# A minibinder at the surface of NuoE

The starting design was a 66-residue helical minibinder against bacterial NADH-quinone oxidoreductase subunit NuoE. Nothing was measured in the lab: structures and effects alike were computed.

Target sequence: MKGTSPAEVRKALDEVASALPPKRESLIPALQLVQEKLGWLPKSAMLGISKYLRVPESEVWGTASFYAQFRFSPVGRNILTVCRGTACHVRGSAGILKELEKELNVNVGETTPDLKFTLQQVACFGSCALAPVLVVNGKVYGRQTRQSAKKILDQLKRASSSKR

Starting binder: GYSKKERREIMEEKIQRDRRAAKYYGVSKKELEKKIEPFLKTPKSDKELFKLLKKINKKLYKVIFN

Predicted starting complex, target first:
């Protein structure tokens, strides 16, 4: 599973070259632009940025992997986020995460092969009164259980099938 | 500065991101795990945290990029 074609990577790099001068100061903006276009940072895109900016590959990787905003896996159409903050953990967020990993057959942080779902976690949403929290495409669902989270996922699977 | 919990979370996130990258970049899981294993610990200070992050990146660069 590639997630992104060589032609799509080439087009994103052409946009980098069009928008940003070929120098070190363009590194973070270039990574951001590529991720905006592709949804993530394929290896070939980072190699292309390294070549265009004349920045060592190790520095490109080091910068990209240091900042949490950058993604190294494709992003699915639906993004499910489970809170792992202390309040959510005490109230069973780990079980919700395990249930979703089972149902999607992916580990946390991964995207399903059909590119429909990305499962991720965050340390804290800052909303302990709603724990345990699941966020789906920006919509917040509080007081979740394994069963309610599974029901939400099942509804998303049906909606995704009818949209093709 | 970061708390001990925050430093652990930063390390865990870094490791998870490296594992995802390896999966989607086509890098051997076994070789990646061997490079990460020495760094599976909670840094005791911000200075140690940044040292570990730099060491991880240096060790993994060739595995990920050739």
């Amino acid at each position: 599973m590639k997630g992104t074609s060589p032609a799509e990577v080439r087009k994103a790099l052409d946009e980098v070259a069009s928008a940003l001068p070929p120098k070190r100061e363009s590194l973070i903006p270039a990574l951001q632009l590529v991720q905006e276009k592709l949804g993530w940072l394929p290896k070939s895109a980072m190699l292309g940025i390294s070549k265009y900016l004349r920045v060592p590959e190790s520095e490109v990787w080091g910068t990209a992997s240091f900042y949490a905003q950058f993604r190294f896996s494709p992003v699915g159409r639906n993004i499910l986020t489970v809170c792992r903050g202390t309040a959510c953990h005490v109230r069973g967020s780990a079980g919700i995460l395990k249930e979703l990993e089972k149902e999607l057959n992916v580990n946390v942080g991964e995207t399903t092969p059909d590119l429909k779902f990305t499962l991720q976690q965050v340390a804290c949403f800052g909303s302990c009164a709603l724990a345990p929290v699941l966020v789906v495409n920006g919509k917040v669902y509080g007081r979740q259980t394994r069963q309610s989270a599974k029901k939400i996922l099942d509804q998303l699977k049906r909606a995704s099938s009818s949209k093709r | 500065g970061y708390s001990k919990k925050e430093r652990r979370e930063i390390m865990e996130e870094k490791i998870q991101r490296d594992r995802r990258a390896a999966k989607y970049y086509g890098v051997s899981k076994k070789e990646l795990e061997k490079k990460i294993e020495p760094f599976l610990k909670t840094p005791k200070s911000d200075k140690e945290l940044f040292k570990l992050l730099k060491k991880i990146n240096k060790k993994l660069y060739k595995v990920i990029f050739n």

The binder lay on the target with helices 1 and 3. From helix 1, Arg17, Tyr24 and Tyr25 hydrogen-bonded to the target's backbone, and Lys23 formed a salt bridge with target Glu110. Binder Asp18, Ala21, Asn57, Ile64 and Phe65 gathered around target Trp61. Each trial was compared with its parent, the best design up to that point.

## The contact faces of helices 1 and 3

In trial 1, Lys14Arg + Tyr25Ser likely disfavored complex formation. Both sites were on helix 1, where Lys14 had hydrogen-bonded to target Ser65, and Tyr25 had bonded to the backbone of target Leu41 while resting against Lys43 and Met46. The variant had no reliable pose, but serine was probably too short to replace the ring.

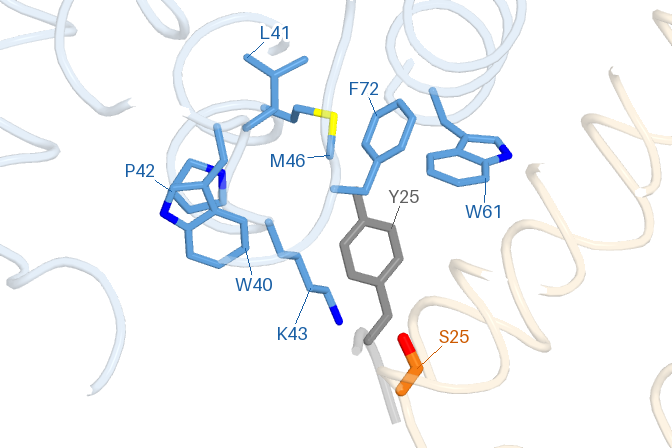
Tyr25Ser near target Leu41, Lys43 and Met46, with the old side chain gray, the new one orange and target residues blue. Throughout, dashed lines are the polar contacts of just the one model drawn; some don't hold up in repeat predictions, and the text doesn't count them.

In trial 2, the Arg20Trp + Tyr61Leu variant was predicted to bind more weakly than the parent. Arg20 had lain against target Gly109, and Tyr61, on helix 3, against target Glu57 and Ser58. The new placement was uncertain. A rigid indole may have fitted the loop poorly, or leucine may have covered less surface than tyrosine.

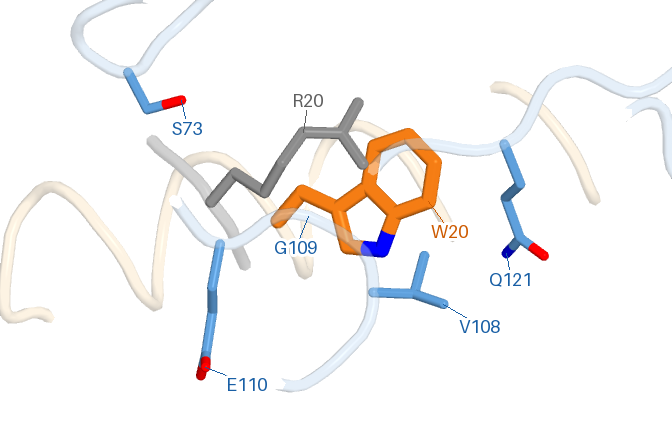
Arg20Trp beside target Val108, Gly109 and Glu110.

After Lys23Arg + Tyr61His in trial 3, the binder was expected to bind about as before. Arginine kept the charge that had paired Lys23 with target Glu110, and histidine kept a flat ring at position 61. That could explain the tolerance, though the pose was too uncertain to confirm either contact. The parent stayed.

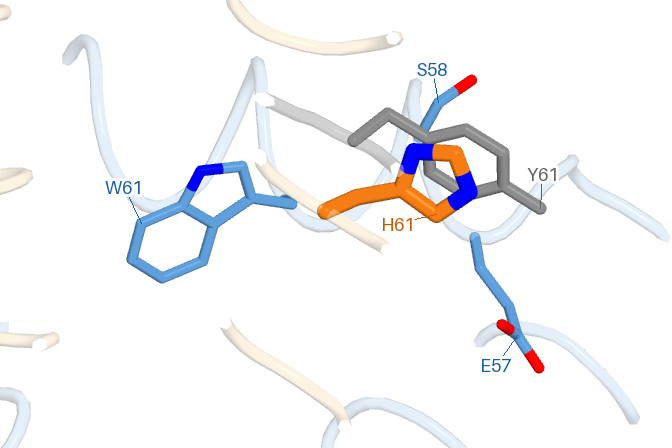
Tyr61His beside target Glu57, Ser58 and Trp61.

Trial 4, Tyr25Ile + Asn57Lys, likely worked against complex formation. Isoleucine lacked the hydroxyl for bonding to target Leu41, and lysine put a long, charged chain where Asn57 of helix 3 had met target Trp61 and Gly62. With no dependable pose, either remained a possible cause.

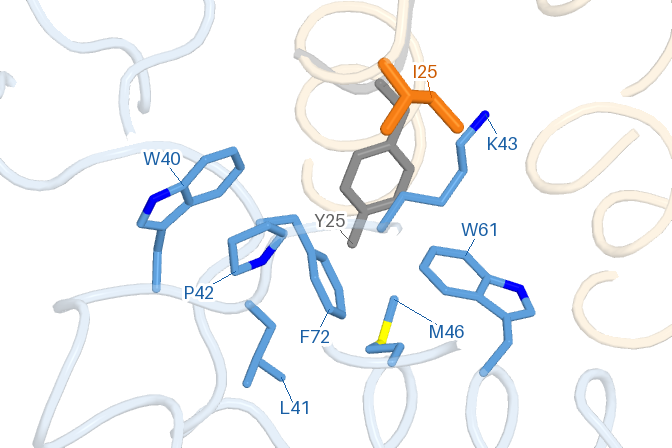
Tyr25Ile, laid onto the parent's pose, near target Leu41, Lys43 and Met46.

For Arg17Tyr + Phe65Leu in trial 5, the prediction was weaker binding than the parent's. Arg17 had hydrogen-bonded to the backbone of target Ala64, Ser65, Tyr67 and Phe70, a network one tyrosine hydroxyl could hardly reproduce. Leucine also shrank the side chain that had covered target Met46, Leu47 and Trp61. The new contacts were unresolved.

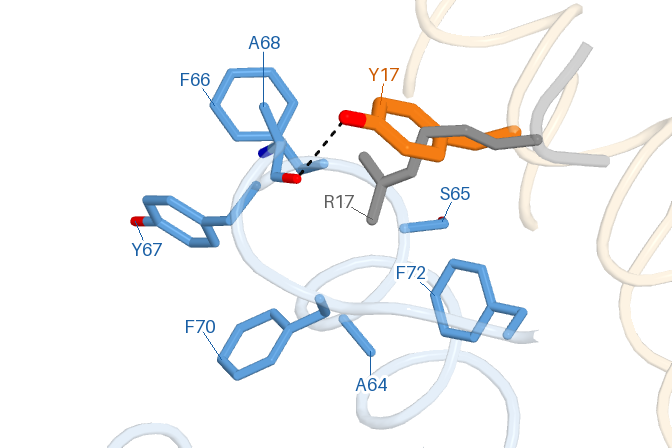
Arg17Tyr near target Ala64, Ser65, Tyr67 and Phe70.

After Asp18Phe + Lys23Arg in trial 6, the binder was predicted to bind more loosely. Asp18 had sat against target Trp61, and no clear pose showed where phenylalanine went. Since Lys23Arg had been tolerated in trial 3, suspicion fell on the bulky, nonpolar ring at position 18.

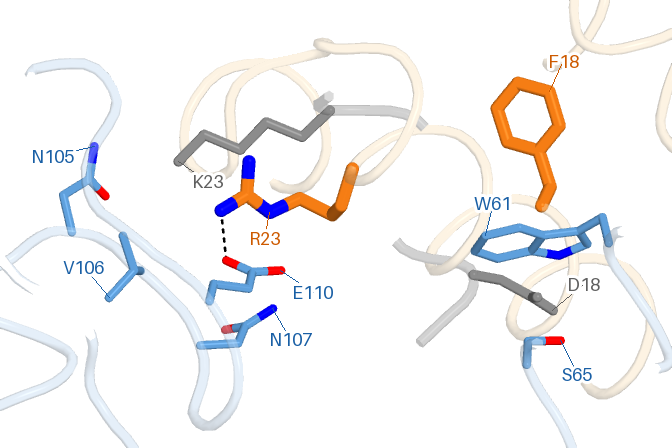
Asp18Phe + Lys23Arg with target Trp61, Ser65 and Glu110.

Trial 7, Tyr24Asn + Asn57Arg, likely made complex formation less favorable. Tyr24 had nestled among target Met1, Trp40, Ser73 and Pro74 and bonded to the Thr111 backbone. Asparagine offered much less surface and reach, while arginine may have crowded target Trp61, though neither could be placed reliably. The starting design remained the parent.

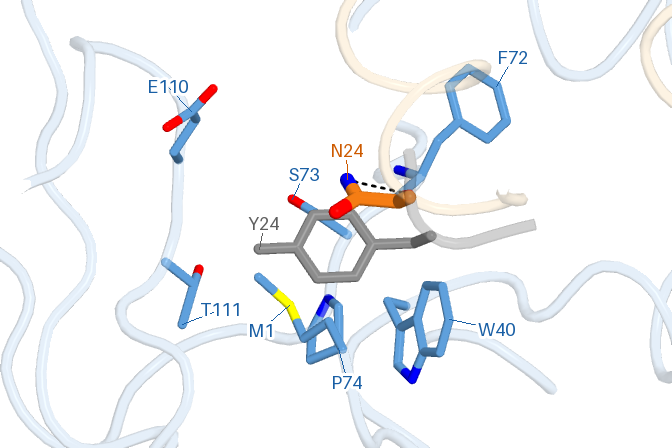
Tyr24Asn among target Trp40, Ser73, Pro74 and Thr111.

## Position 57 and the edges of helix 1

In trial 8, the Lys5Glu + Asn57Thr variant was predicted to bind far more tightly than the parent, and replaced it. Position 5, early in helix 1, made no steady target contact before or after. Asn57 had leaned on target Trp61 and Gly62, whereas Thr57 made a backbone hydrogen bond with Trp61. Binder Tyr25 gained contact with target Trp40, and binder Phe65 lost it with target Glu57. Compact threonine may have seated helix 3 better, and glutamate may have steadied the start of helix 1, but their effects were not separated.

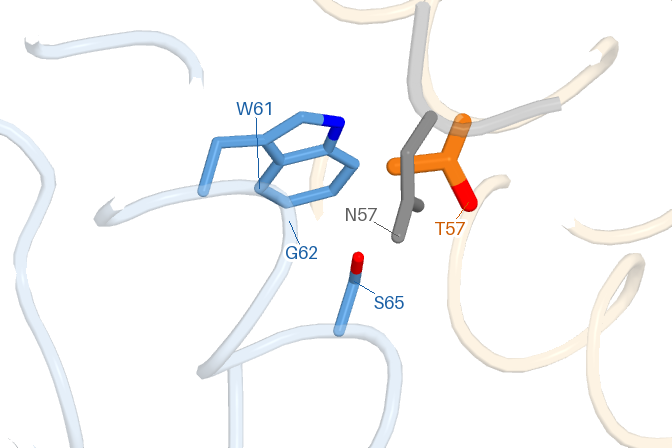
Asn57Thr beside target Trp61, Gly62 and Ser65.

After Lys14Ser + Arg20Glu in trial 9, predicted binding was about the same, and the parent stayed. Ser14 lost the bond to target Ser65. Glu20 traded target Gly109 and Glu110 for Ser73, with its negative charge close to Glu110. The Lys23 salt bridge and Tyr24's bond to target Thr111 disappeared, but binder Gln16 bonded to Glu110 and Tyr24 reached target Leu115, perhaps compensating.

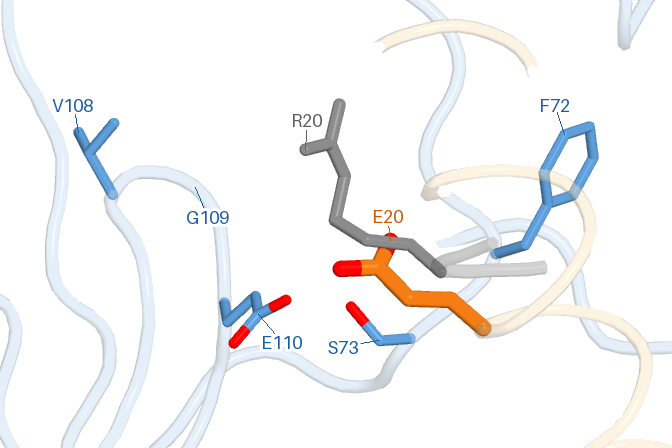
Arg20Glu near target Ser73, Gly109 and Glu110.

## Position 17 and the target's backbone

Trial 10, Arg17Asp + Ile64Gln, likely disfavored complex formation strongly. Aspartate put a short, negative side chain where arginine had donated hydrogen bonds, presumably to the target's backbone carbonyls. Glutamine replaced a nonpolar helix 3 contact with target Trp61. Both looked like poor matches, though no trustworthy pose emerged.

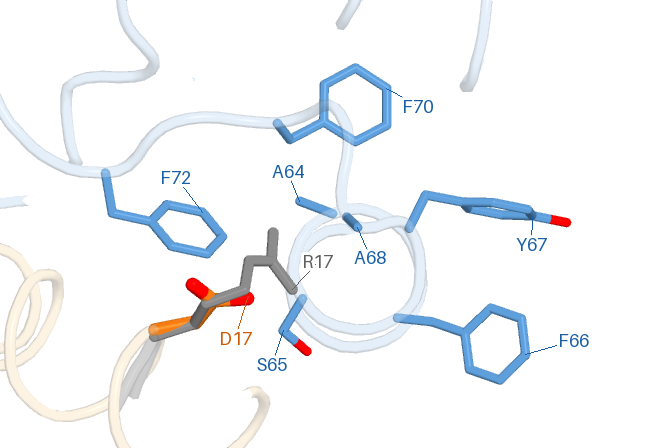
Arg17Asp, laid onto the parent's pose, near target Ala64, Ser65, Tyr67 and Phe70.

In trial 11, the Arg17Ser + Tyr24Val variant was predicted to bind far more weakly than the parent. Its placement was unclear, but serine probably could not span Arg17's backbone partners, and valine had neither a ring for target Trp40 and Pro74 nor a hydroxyl for Thr111.

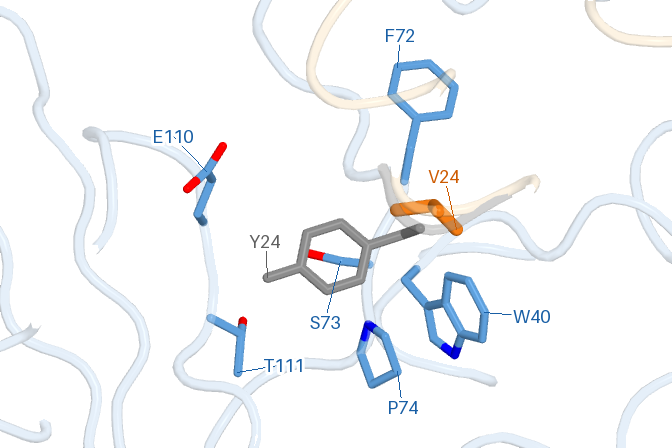
Tyr24Val among target Trp40, Pro74 and Thr111.

After Arg17Trp + Tyr25Met in trial 12, the binder was expected to bind much more loosely and had no settled pose. Methionine gave up the hydroxyl that could bond to target Leu41. Tryptophan supplied bulk without arginine's spread of donors, so size alone seemed insufficient at position 17.

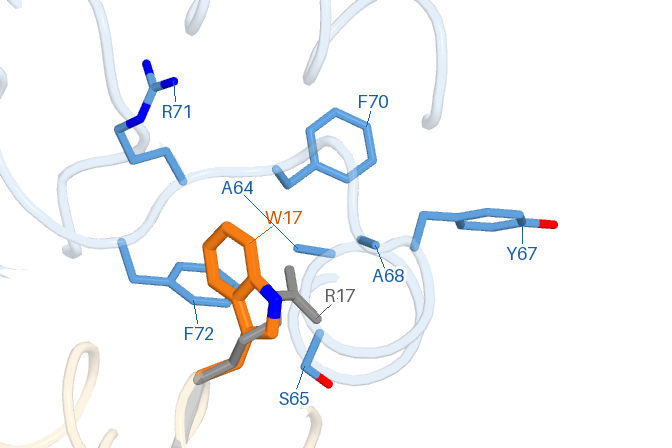
Arg17Trp, laid onto the parent's pose, near target Ser65, Tyr67, Phe70 and Phe72.

## Around target Trp61

Trial 13, Asp18His + Tyr61Phe, likely favored complex formation and became the parent. His18 kept aspartate's contact with target Trp61 and added a hydrogen bond to it. Binder Phe61 lost tyrosine's bond to target Glu57 but still covered Glu57, Ser58 and Trp61. Binder Lys14 switched to the backbone of target Ser65, Arg17 released target Ala64, and Tyr25 left target Met46. A small polar ring may have suited position 18, though either change could have driven the gain.

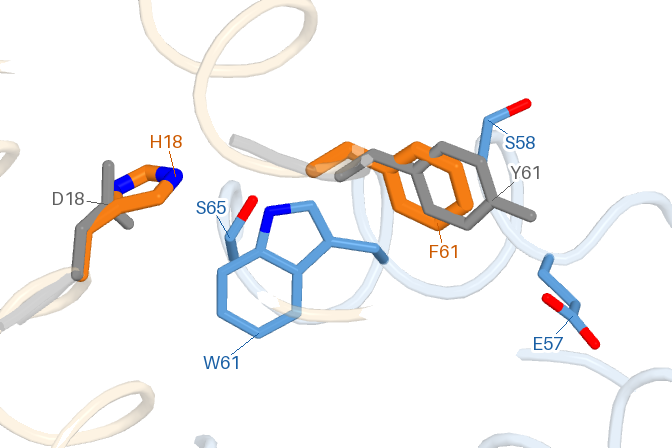
Asp18His + Tyr61Phe with target Glu57, Ser58, Trp61 and Ser65.

For Lys14Arg + Thr57Asn in trial 14, the prediction was far weaker binding than the parent's. Arg14 bonded to the backbone of target Phe66 instead of Ser65. Thr57 had only grazed target Trp61, Gly62 and Ser65; Asn57 hydrogen-bonded to Ser65, while His18 lost its bond to Trp61. A new hydrogen bond was thus no guarantee of improvement. The result fitted a preference for threonine, although Lys14Arg had also been part of the setback in trial 1.

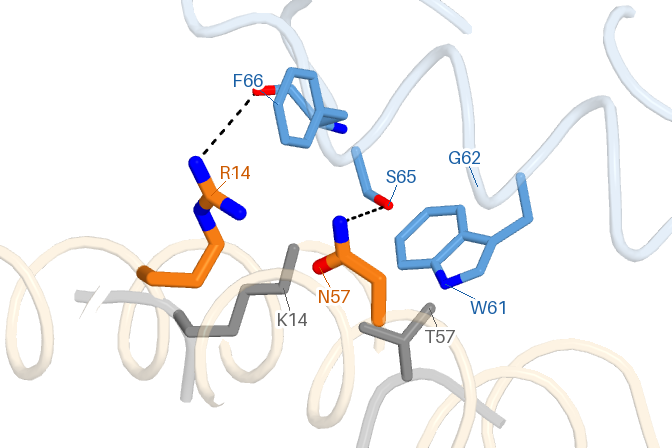
Lys14Arg + Thr57Asn near target Trp61, Gly62, Ser65 and Phe66.

After Ala21Leu + Phe61Trp in trial 15, the computed binding was far looser. Ala21 of helix 1 had fitted against target Trp61 and Phe72, and binder Phe61 had also touched Trp61. Enlarging both may have overfilled the space, though the pose was too doubtful to show a clash.

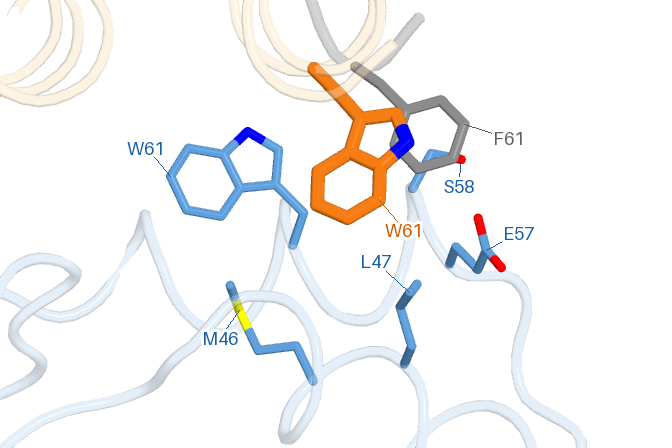
Binder Phe61Trp near target Glu57, Ser58 and Trp61.

## The aromatic patches and neighboring loops

Trial 16, Tyr24Ile + Phe65Thr, likely hindered complex formation severely. It removed the ring lying against target Trp40 and Pro74, along with the one covering target Lys43, Met46, Leu47 and Trp61. No firm pose resulted, but short, branched side chains probably left both patches underfilled.

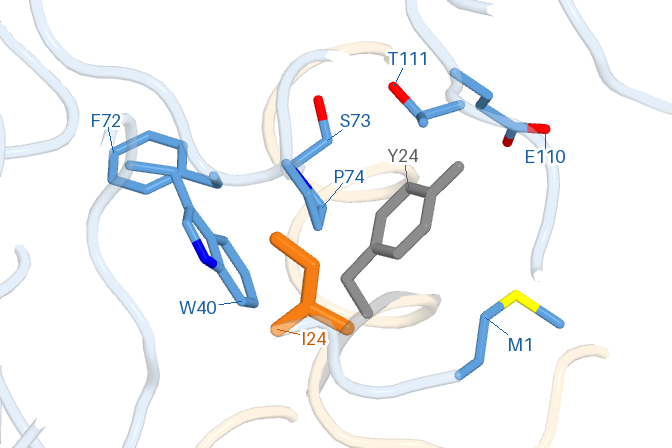
Tyr24Ile, laid onto the parent's pose, among target Trp40, Pro74 and Thr111.

In trial 17, the Tyr25Phe + Phe61Leu variant was predicted to bind much more weakly than the parent, with an uncertain placement. Phe25 kept the ring that had met target Trp40, Pro42 and Lys43 but lacked the hydroxyl for Leu41. That bond may have mattered, although losing the ring at binder position 61 was also a plausible cause.

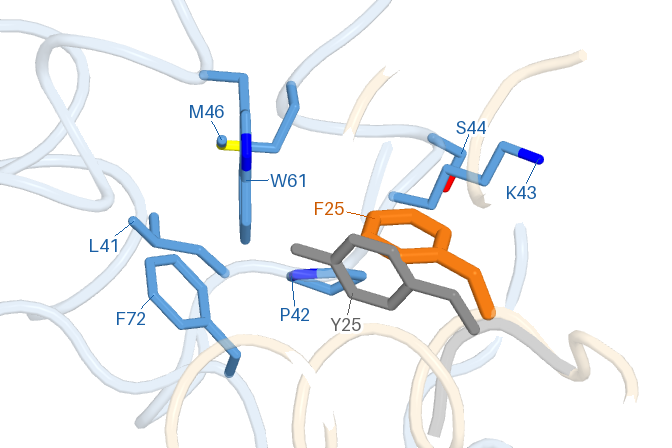
Tyr25Phe, laid onto the parent's pose, near target Leu41, Pro42 and Lys43.

After Arg20Val + Leu32Val in trial 18, the binder was predicted to bind more tightly, and both changes were kept. Val20 retained arginine's contact with target Gly109 and added Phe72, a suitable partner for a small nonpolar side chain. Position 32, on helix 2, had no steady target contact in either form. Binder Glu9 gained a salt bridge with target Arg84 and Gln16 engaged target Val108, while Phe65 lost target Met46. Helix 1 may have settled closer, through either change.

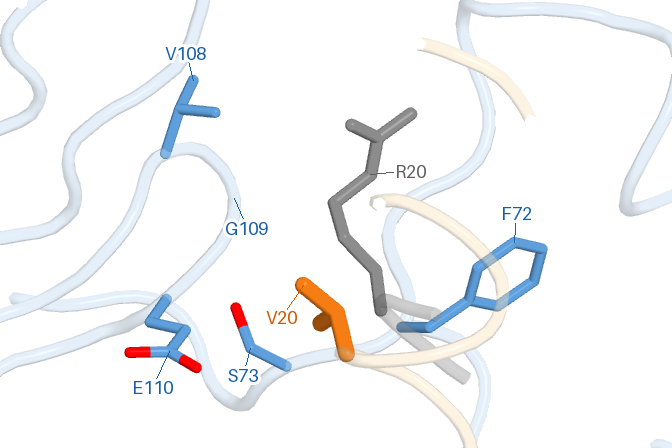
Arg20Val beside target Phe72, Gly109 and Glu110.

## The resulting complex

The best design was that of trial 18, carrying Lys5Glu + Asp18His + Arg20Val + Leu32Val + Asn57Thr + Tyr61Phe.

Final binder: GYSKEERREIMEEKIQRHRVAAKYYGVSKKEVEKKIEPFLKTPKSDKELFKLLKKITKKLFKVIFN

It was predicted to bind far better than the starting design, with a confidently modelled interface. Here binder Glu5 and Glu9 both hydrogen-bonded to target His89, while Thr57 was no longer a steady contact.

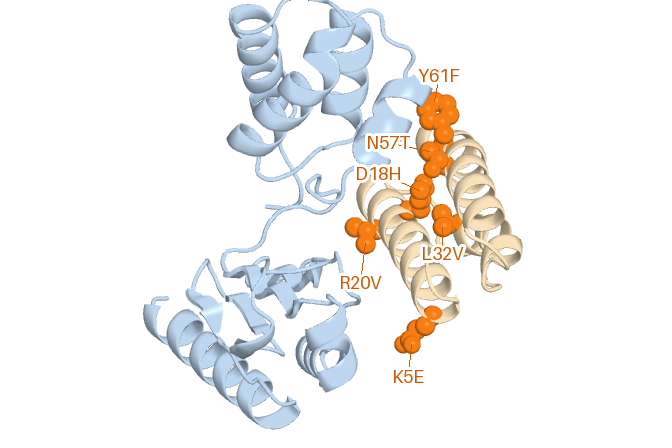
The final complex, with the target pale blue, the binder pale orange and side chains that differ from the start as orange spheres.

## What the target wants from a binder

The predictions favored keeping Arg17 to bond with the target's backbone at Ser65, Tyr67 and Phe70, and Tyr24 and Tyr25 to combine broad rings with bonds to target Thr111 and Leu41. Around target Trp61 they favored histidine at binder position 18, alanine at 21, threonine at 57, phenylalanine at 61 and 65, and isoleucine at 64. Toward the edges, the best design had valine at 20 against target Phe72, a positive charge at 23 for target Glu110, and glutamates at 5 and 9 near target His89 and Arg84.

The predictions argued against replacing Arg17, either of those tyrosines or Phe65. They also disfavored arginine at 14, phenylalanine at 18, tryptophan at 20, leucine at 21, long basic side chains at 57, and leucine or tryptophan at 61. Because every trial paired two changes, each of these preferences remained an inference.